# Mutating a minibinder against a Nocardia phosphopantetheine-binding protein

The target is a phosphopantetheine-binding protein, or possibly one domain of it, from an unclassified Nocardia. The site is a mostly helical surface where hydrophobic side chains sit among polar and charged ones.

Target sequence: MYEAQDESVAAAADRWTIEDLRNAAAKALGFATWSLPDDADLFEHGLDSLRMMRLAGALRAGGYDVPLRVLAETPTLAAWFEIIRESGEQR

Starting minibinder, 88 residues: SKKERLEIELELFEIFFKFAIEMPRGKPSEELLDKLISEYNEYADKIDEEIRELLKKFIELAKEGNPENVKEKLDIIDEIYEKILEKQ

This is the structural model for those sequences.
Amino acid sequence: MYEAQDESVAAAADRWTIEDLRNAAAKALGFATWSLPDDADLFEHGLDSLRMMRLAGALRAGGYDVPLRVLAETPTLAAWFEIIRESGEQR
Amino acid sequence: SKKERLEIELELFEIFFKFAIEMPRGKPSEELLDKLISEYNEYADKIDEEIRELLKKFIELAKEGNPENVKEKLDIIDEIYEKILEKQ
């Protein structure tokens, strides 16, 4: 039992992966699983103002303070993941 | 009550944010703008002054119909949301 336990504990503070973002989006949209392309326009797939607010809250809980304006301007996981990556670089 | 005021502010915010989201995807309907104005007028005296003034400014920008002030309207959305978050 050499490294998995330590890496699992240390990863709790690590930057979100695309899978983490997909899971948060699925939860906000009420999907059991994520099946959309990462460049899909989420407002065409059930994202609305309330669900966006919930998703922004989930991002904030994960350490990412992304303004609603920025999320709304490019409403895709691909664009949001780039923002998350940039935020993590400045930490 | 504080809870009742926050609920009104969140309900108003949601309608205004819906309008703001529709701007980049084409013009929002006249019906949505009319609803914005009607809800504002009904509840303006039941919310915090800072949020009321921001919503009023949003309406003024929305009535102008100038697509160049989309960023201003979204900045207002961000400011209102942050003020609501401060109350949690």

The binder initially uses helix 1 to cover target Phe43, Ser49, Met52, Met53 and Leu68, while helix 4 runs past target Arg60, Pro67, Leu68 and Arg69. All structures and outcomes here are computed rather than measured, with each effect judged from the predicted interface. Each mutant is made from the running best and compared with it.

## 1. E14D/E82K

E14D/E82K scores below the starting design. Originally, binder Glu14 makes a backbone hydrogen bond to target Ser49, and binder Glu82 forms a salt bridge with target Arg60. Lysine would put like charges together in that pair, a plausible cost, but the mutant has no reliable pose and either mutation could be responsible.

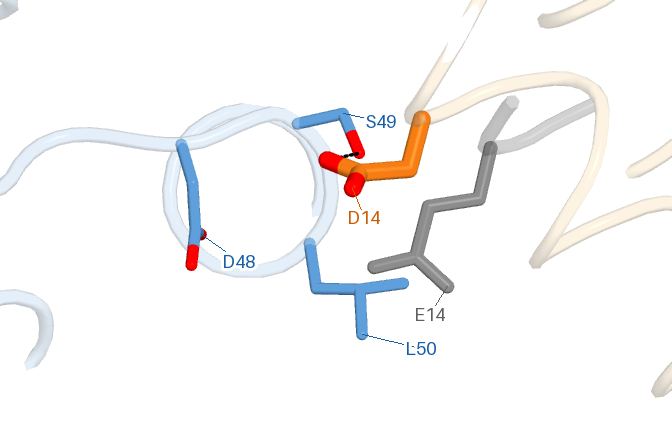
E14D near target Asp48, Ser49 and Leu50, with the old side chain gray, the new one orange and target residues blue. Here and below, any dashes link polar atoms that lie close in one sampled model; the text counts only contacts that most of the models share.

## 2. D78A

D78A is predicted to destabilize the complex. Asp78, on binder helix 4, hydrogen-bonds to the backbone of target Leu68 and Arg69, pairs with Arg69's charge and touches target Pro67. Alanine's methyl group cannot supply those polar interactions, which probably explains why the binder's placement becomes uncertain.

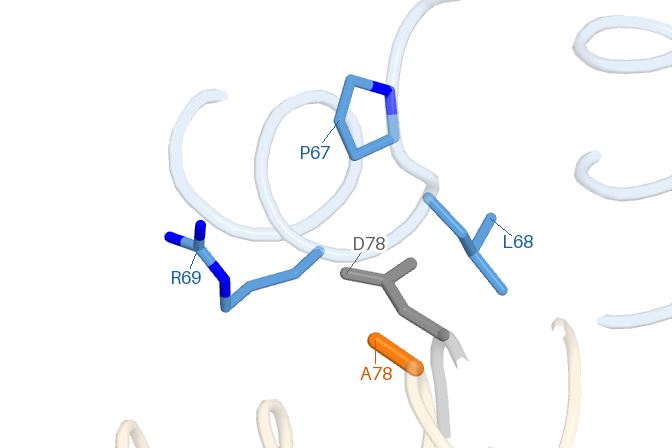
D78A beside target Pro67, Leu68 and Arg69.

## 3. F17D/D75G

F17D/D75G comes out far behind in the prediction. Binder Phe17 normally rests against target Ser49, Met52 and Leu68, while binder Asp75 pairs with target Arg69. No dependable pose emerges. Burying a carboxylate among hydrophobic groups is likely costly, and glycine both removes a charge partner and may loosen helix 4.

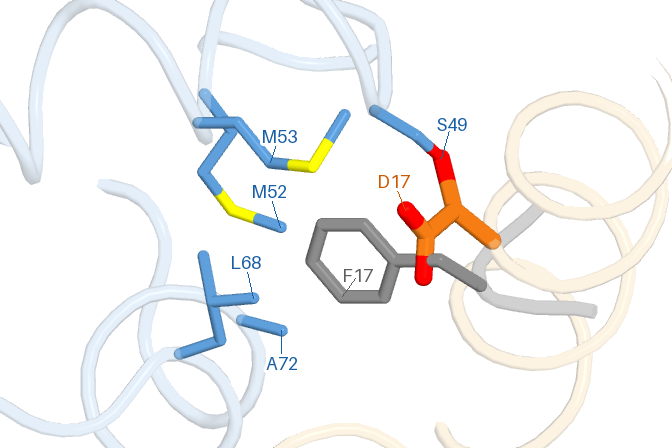
F17D with target Ser49, Met52, Met53 and Leu68.

## 4. P24Y/Y81E

P24Y/Y81E scores below the running best, still the starting design. Binder Pro24 sits in a loop without lasting target contact, whereas binder Tyr81 lies against target Met53 and Leu68. Replacing that ring with a charge is the likelier problem, although the mutant cannot be placed with confidence.

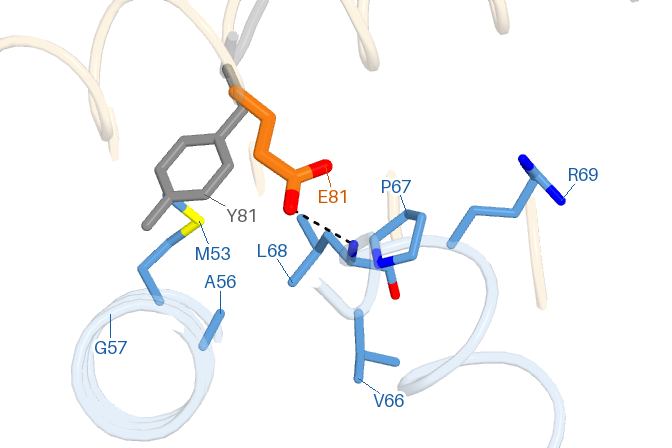
Y81E among target Met53, Ala56, Gly57 and Leu68.

## 5. Y81E

Y81E alone falls far behind the running best. Again the pose is unresolved, and this time the loss belongs to binder position 81: glutamate presumably makes a poor cover for target Met53 and Leu68. The smaller drop in the previous mutant suggests that P24Y softens the damage, but the contacts do not show how.

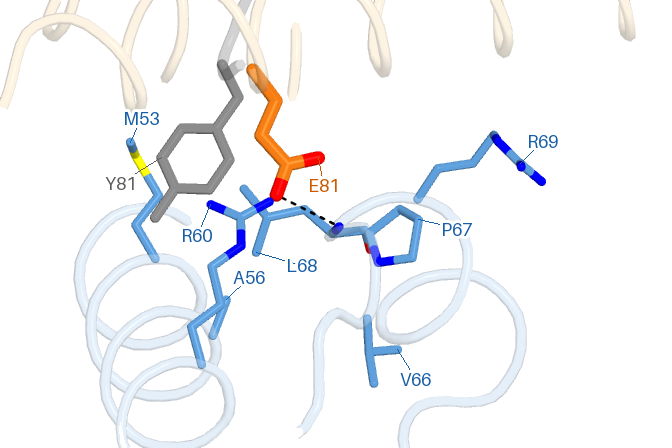
Y81E with target Met53, Ala56, Arg60 and Leu68.

## 6. F17L/K71R

F17L/K71R comes out ahead in the prediction and becomes the running best. Binder Leu17 keeps target Ser49 and Met52 and touches Met53 instead of Leu68, while binder Ile21 gains target Asp48 and Met52. Binder Arg71 now leans on target Arg69 despite their like charges, though binder Tyr81 loses target Met53. The smaller leucine may let helix 1 settle more closely, but neither mutation is tested alone.

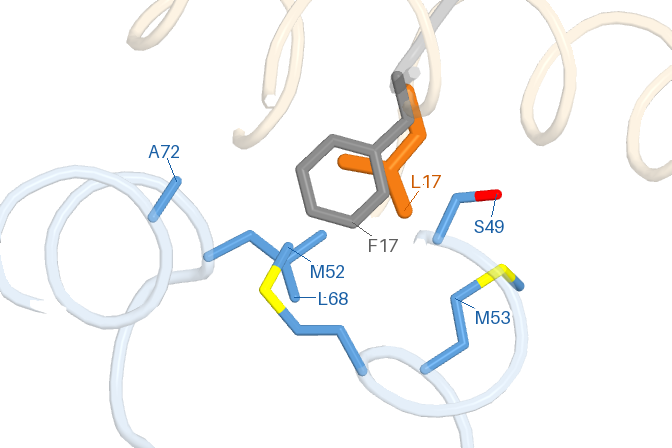
F17L beside target Ser49, Met52, Met53 and Leu68.

## 7. I21V/D75S

I21V/D75S is predicted to destabilize the complex. Binder Ile21 reaches target Phe43, Asp48, Ser49 and Met52, but valine, one carbon smaller, retains only Phe43. Binder Ser75 merely grazes target Arg69, where aspartate forms a salt bridge. Both losses could matter, and a regained bridge from binder Asp78 to that arginine apparently does not compensate.

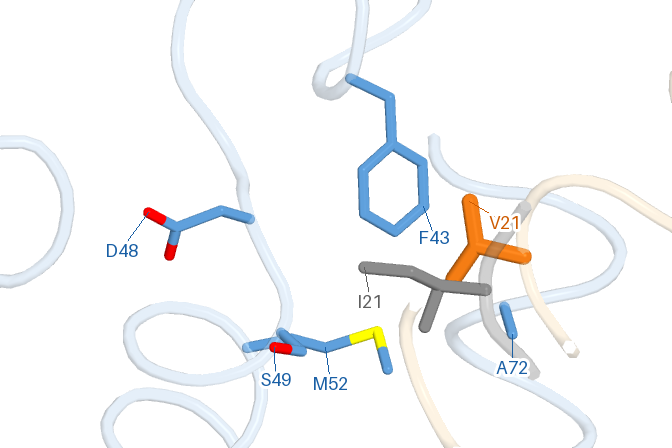
I21V near target Phe43, Asp48, Ser49 and Met52.

## 8. L74F

L74F scores above the running best and is carried forward. On binder helix 4, Leu74 touches target Arg69 and Glu73, whereas phenylalanine meets target Leu68, Arg69 and Ala72. As the only mutation, it gets the credit. The broad ring probably covers this partly nonpolar surface more fully than leucine does.

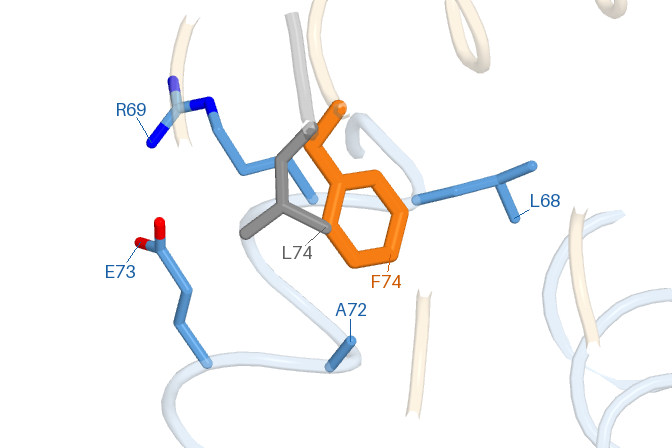
L74F against target Leu68, Arg69, Ala72 and Glu73.

## 9. L17V/Y81L

With L17V/Y81L, the design comes out behind. In the running best, binder Leu17 touches target Ser49, Met52, Met53 and Leu68, and valine drops Met52 and Leu68. Binder Leu81 only brushes the surface where tyrosine rests on target Ala56 and Leu68. Binder Phe13 and Asp78 also lose their packing against Leu68, suggesting that the smaller side chains leave this target leucine poorly enclosed.

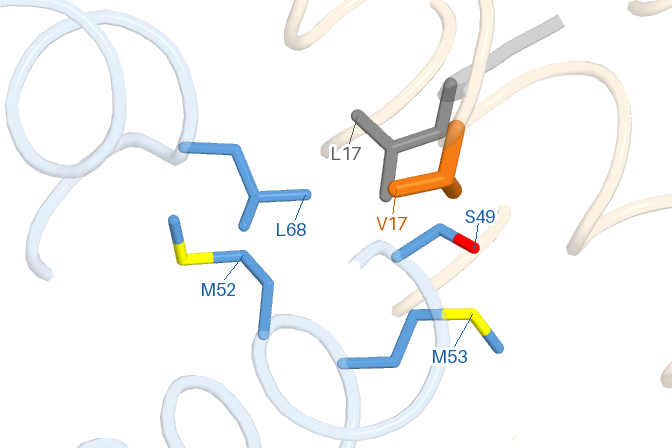
L17V with target Ser49, Met52, Met53 and Leu68.

## 10. F13Y

F13Y is predicted to destabilize the complex severely. Phe13, on binder helix 1, sits against target Met53 and Leu68, and one added hydroxyl leaves no trustworthy pose. A reasonable inference is that this hydrophobic spot has neither room nor a hydrogen-bond partner for the extra oxygen.

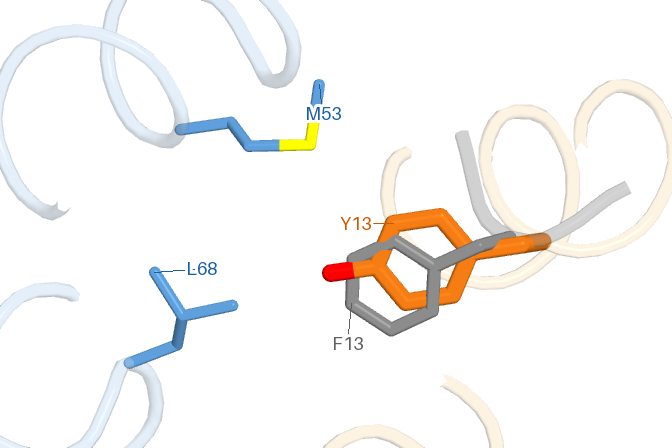
F13Y beside target Met53 and Leu68.

## 11. K3E/K46Q

K3E/K46Q scores about level with the running best and is not kept. Binder positions 3, in helix 1, and 46, in a loop, make no consistent target contact before or after, so their charges seem to matter little.

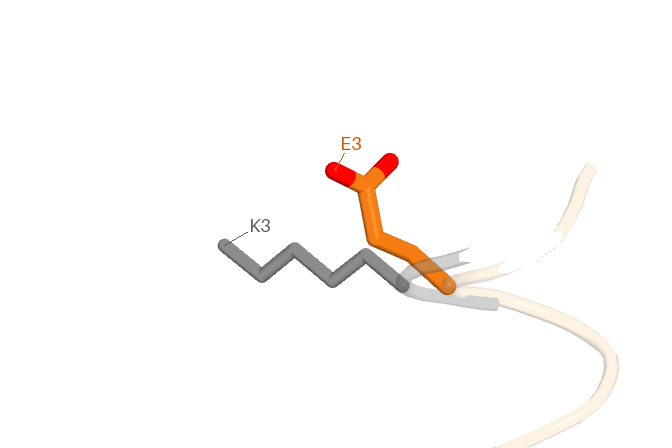
K3E, with no target residue close enough to draw.

## 12. D75A/E82V

D75A/E82V comes out behind in the prediction. It removes the salt bridges from binder Asp75 to target Arg69 and from binder Glu82 to target Arg60, and neither replacement stays in touch with the target. Binder Tyr81 gains a hydrogen bond to the backbone of target Gly57, apparently too little to compensate. The charge pairs look useful, though their shares cannot be separated.

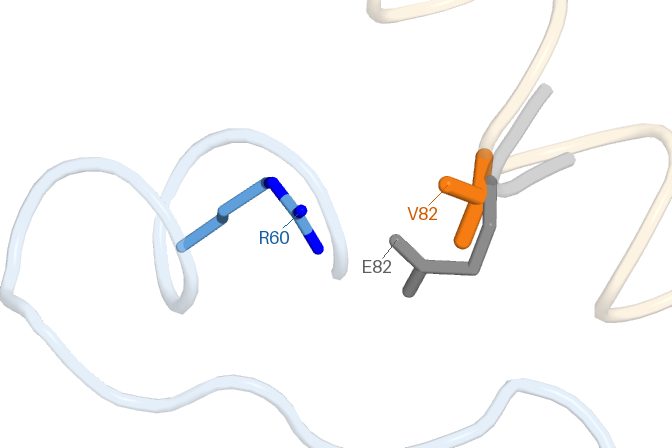
E82V near target Arg60.

## 13. L17I/R25I

L17I/R25I scores far below the running best. Binder Leu17 normally fits among target Ser49, Met52, Met53 and Leu68, and Arg25, in a binder loop, lies against target Phe43. Isoleucine branches nearer the backbone than leucine and lacks arginine's reach and charge, so either mutation might disturb the fit. The predicted pose is too uncertain to say which.

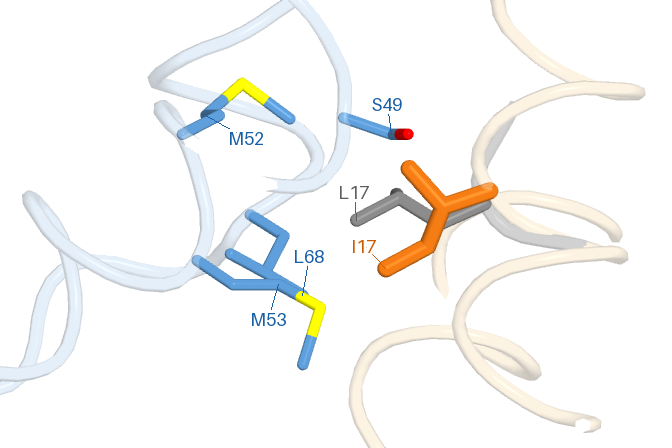
L17I, laid onto the earlier design's pose, with target Ser49, Met52, Met53 and Leu68.

## 14. I21H/I77M

The prediction puts I21H/I77M far behind. Binder Ile21 covers target Phe43, Asp48, Ser49 and Met52, while binder Ile77 only skims target Leu68. That makes the polar histidine ring the stronger suspect, but with no settled pose and two mutations, methionine cannot be cleared.

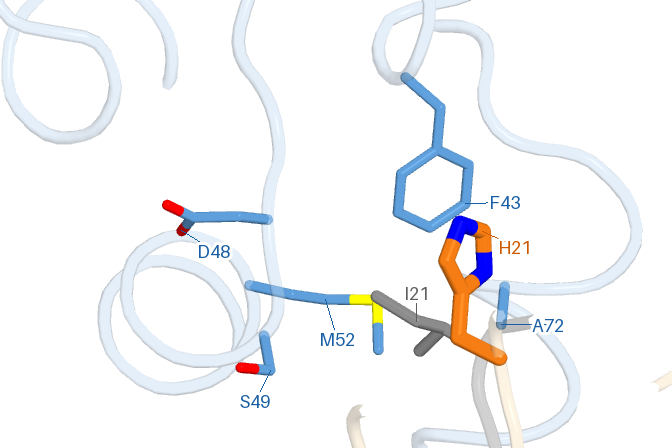
I21H, superimposed on the earlier design's pose, with target Phe43, Asp48, Ser49 and Met52.

## 15. E14I/K18Q

E14I/K18Q is predicted to stabilize the complex, and both mutations are kept. Beforehand, Glu14 and Lys18 of binder helix 1 make only glancing contact. Ile14 now lies against target Ser49, Leu50 and Met53 and makes a backbone hydrogen bond to Ser49, while binder Gln18 hydrogen-bonds to that serine's side chain and backbone.

Elsewhere, binder Arg25 gains a salt bridge with target Glu44, and target Met53 regains binder Tyr81 while losing binder Leu17. Hydrophobic cover next to well-paired polar groups plausibly explains the gain, without showing which mutation matters more.

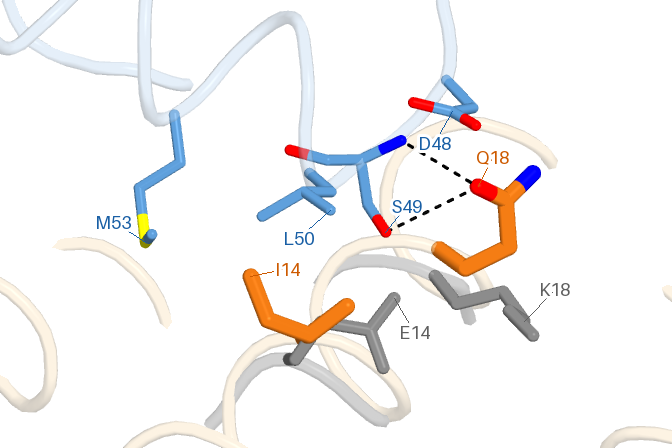
E14I/K18Q beside target Asp48, Ser49, Leu50 and Met53.

## 16. I21R/F74W

I21R/F74W scores far below the new running best. Binder Trp74 keeps phenylalanine's partners, and binder Arg21 adds hydrogen bonds to target Ser49 and the backbone of target Leu47. However, binder Ile14 loses its hold on Ser49, and the bonding of binder Gln18 shifts. Arginine may be crowding the arrangement around that serine, though tryptophan's bulk could also contribute.

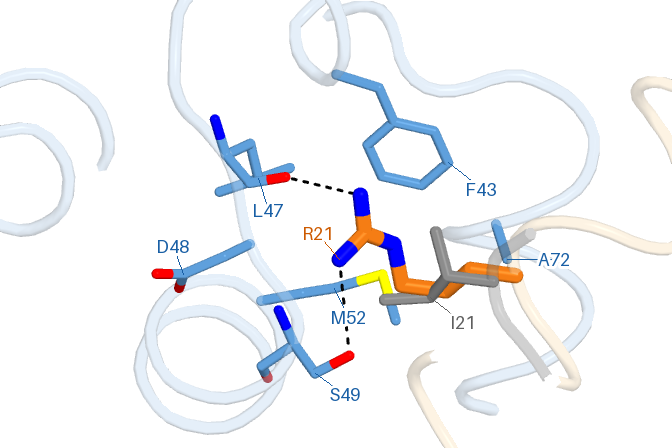
I21R among target Phe43, Leu47, Asp48, Ser49 and Met52.

## 17. K56E

K56E leaves the prediction essentially unchanged, so the running best stands. This position on binder helix 3 has no persistent target contact with either charge, which fits the neutral result.

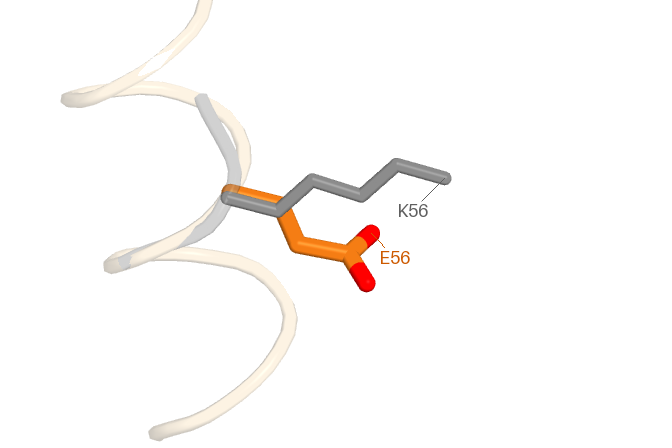
K56E, with no target residue within drawing distance.

## 18. E68K/F74L

E68K/F74L comes out behind. Binder loop position 68 does not engage the target in either form. Binder Leu74 retains target Arg69 but gives up the ring's contacts with target Leu68 and Ala72, and the salt bridge from binder Asp75 also disappears. Since this reverses the gain isolated in mutant 8, F74L is the likely cause.

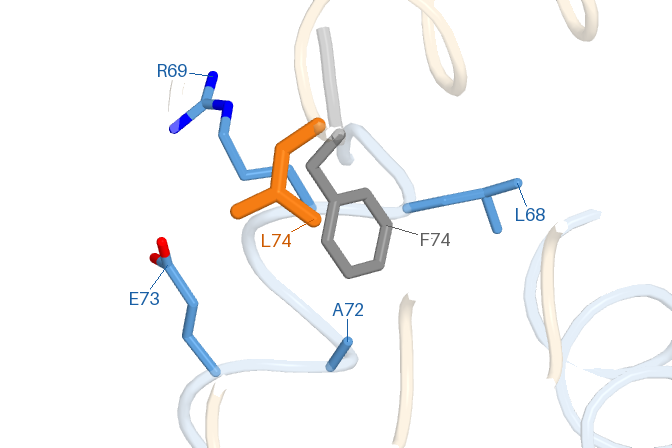
F74L against target Leu68, Arg69, Ala72 and Glu73.

## 19. I77T/L85V

I77T/L85V scores below the running best. Direct contacts explain little: binder position 77 still grazes target Leu68, and binder position 85 still touches target Arg60. Packing is lost elsewhere, between binder Ile14 and target Ser49 and between binder Phe74 and target Leu68. The smaller side chains may alter how helix 4 sits.

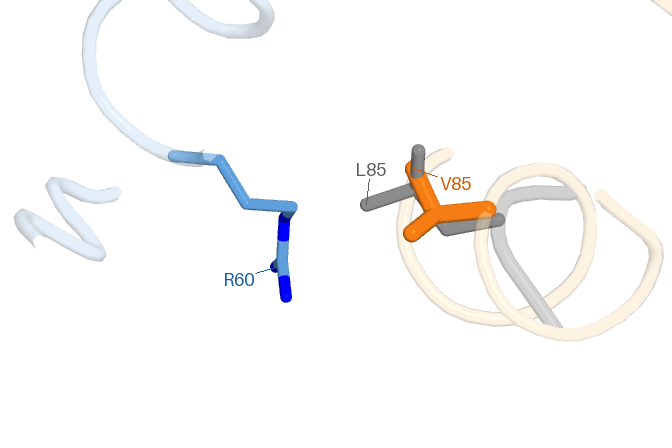
L85V beside target Arg60.

## What the predictions favor

The best design overall is mutant 15, which carries E14I/F17L/K18Q/K71R/L74F. It comes out far ahead of the start, with a confidently predicted interface.

Final sequence: SKKERLEIELELFIIFLQFAIEMPRGKPSEELLDKLISEYNEYADKIDEEIRELLKKFIELAKEGNPENVREKFDIIDEIYEKILEKQ

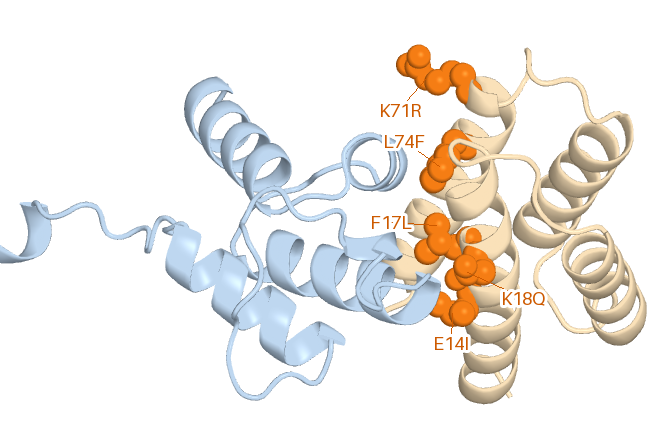
The final complex, with the target pale blue, the binder pale orange and side chains that differ from the start as orange spheres.

The predictions favor close hydrophobic cover over target Phe43, Leu50, Met52, Met53, Leu68 and Ala72. Binder helix 1 supplies Phe13 and the aliphatic Ile14, Leu17 and Ile21, and helix 4 adds the rings of Phe74 and Tyr81. Single mutations support the choices at 13, 74 and 81, while the others rest on paired changes.

Around that patch, they favor matched polar partners: binder Asp78 on the backbone of target Leu68 and Arg69, binder Gln18 on target Ser49, and acids at binder positions 75 and 82 facing target Arg69 and Arg60. Binder Arg25 is modelled pairing with target Asp41 and Glu44.

The changes to avoid, going by the mutants that fall behind, are a hydroxyl on binder Phe13, polar or charged replacements at binder positions 17 and 21, glutamate at 81, and removal of the helix 4 acids that meet the target. Shrinking the hydrophobic side chains of the final interface is also disfavored, while the charge changes at binder positions 3, 46 and 56 offer no predicted gain.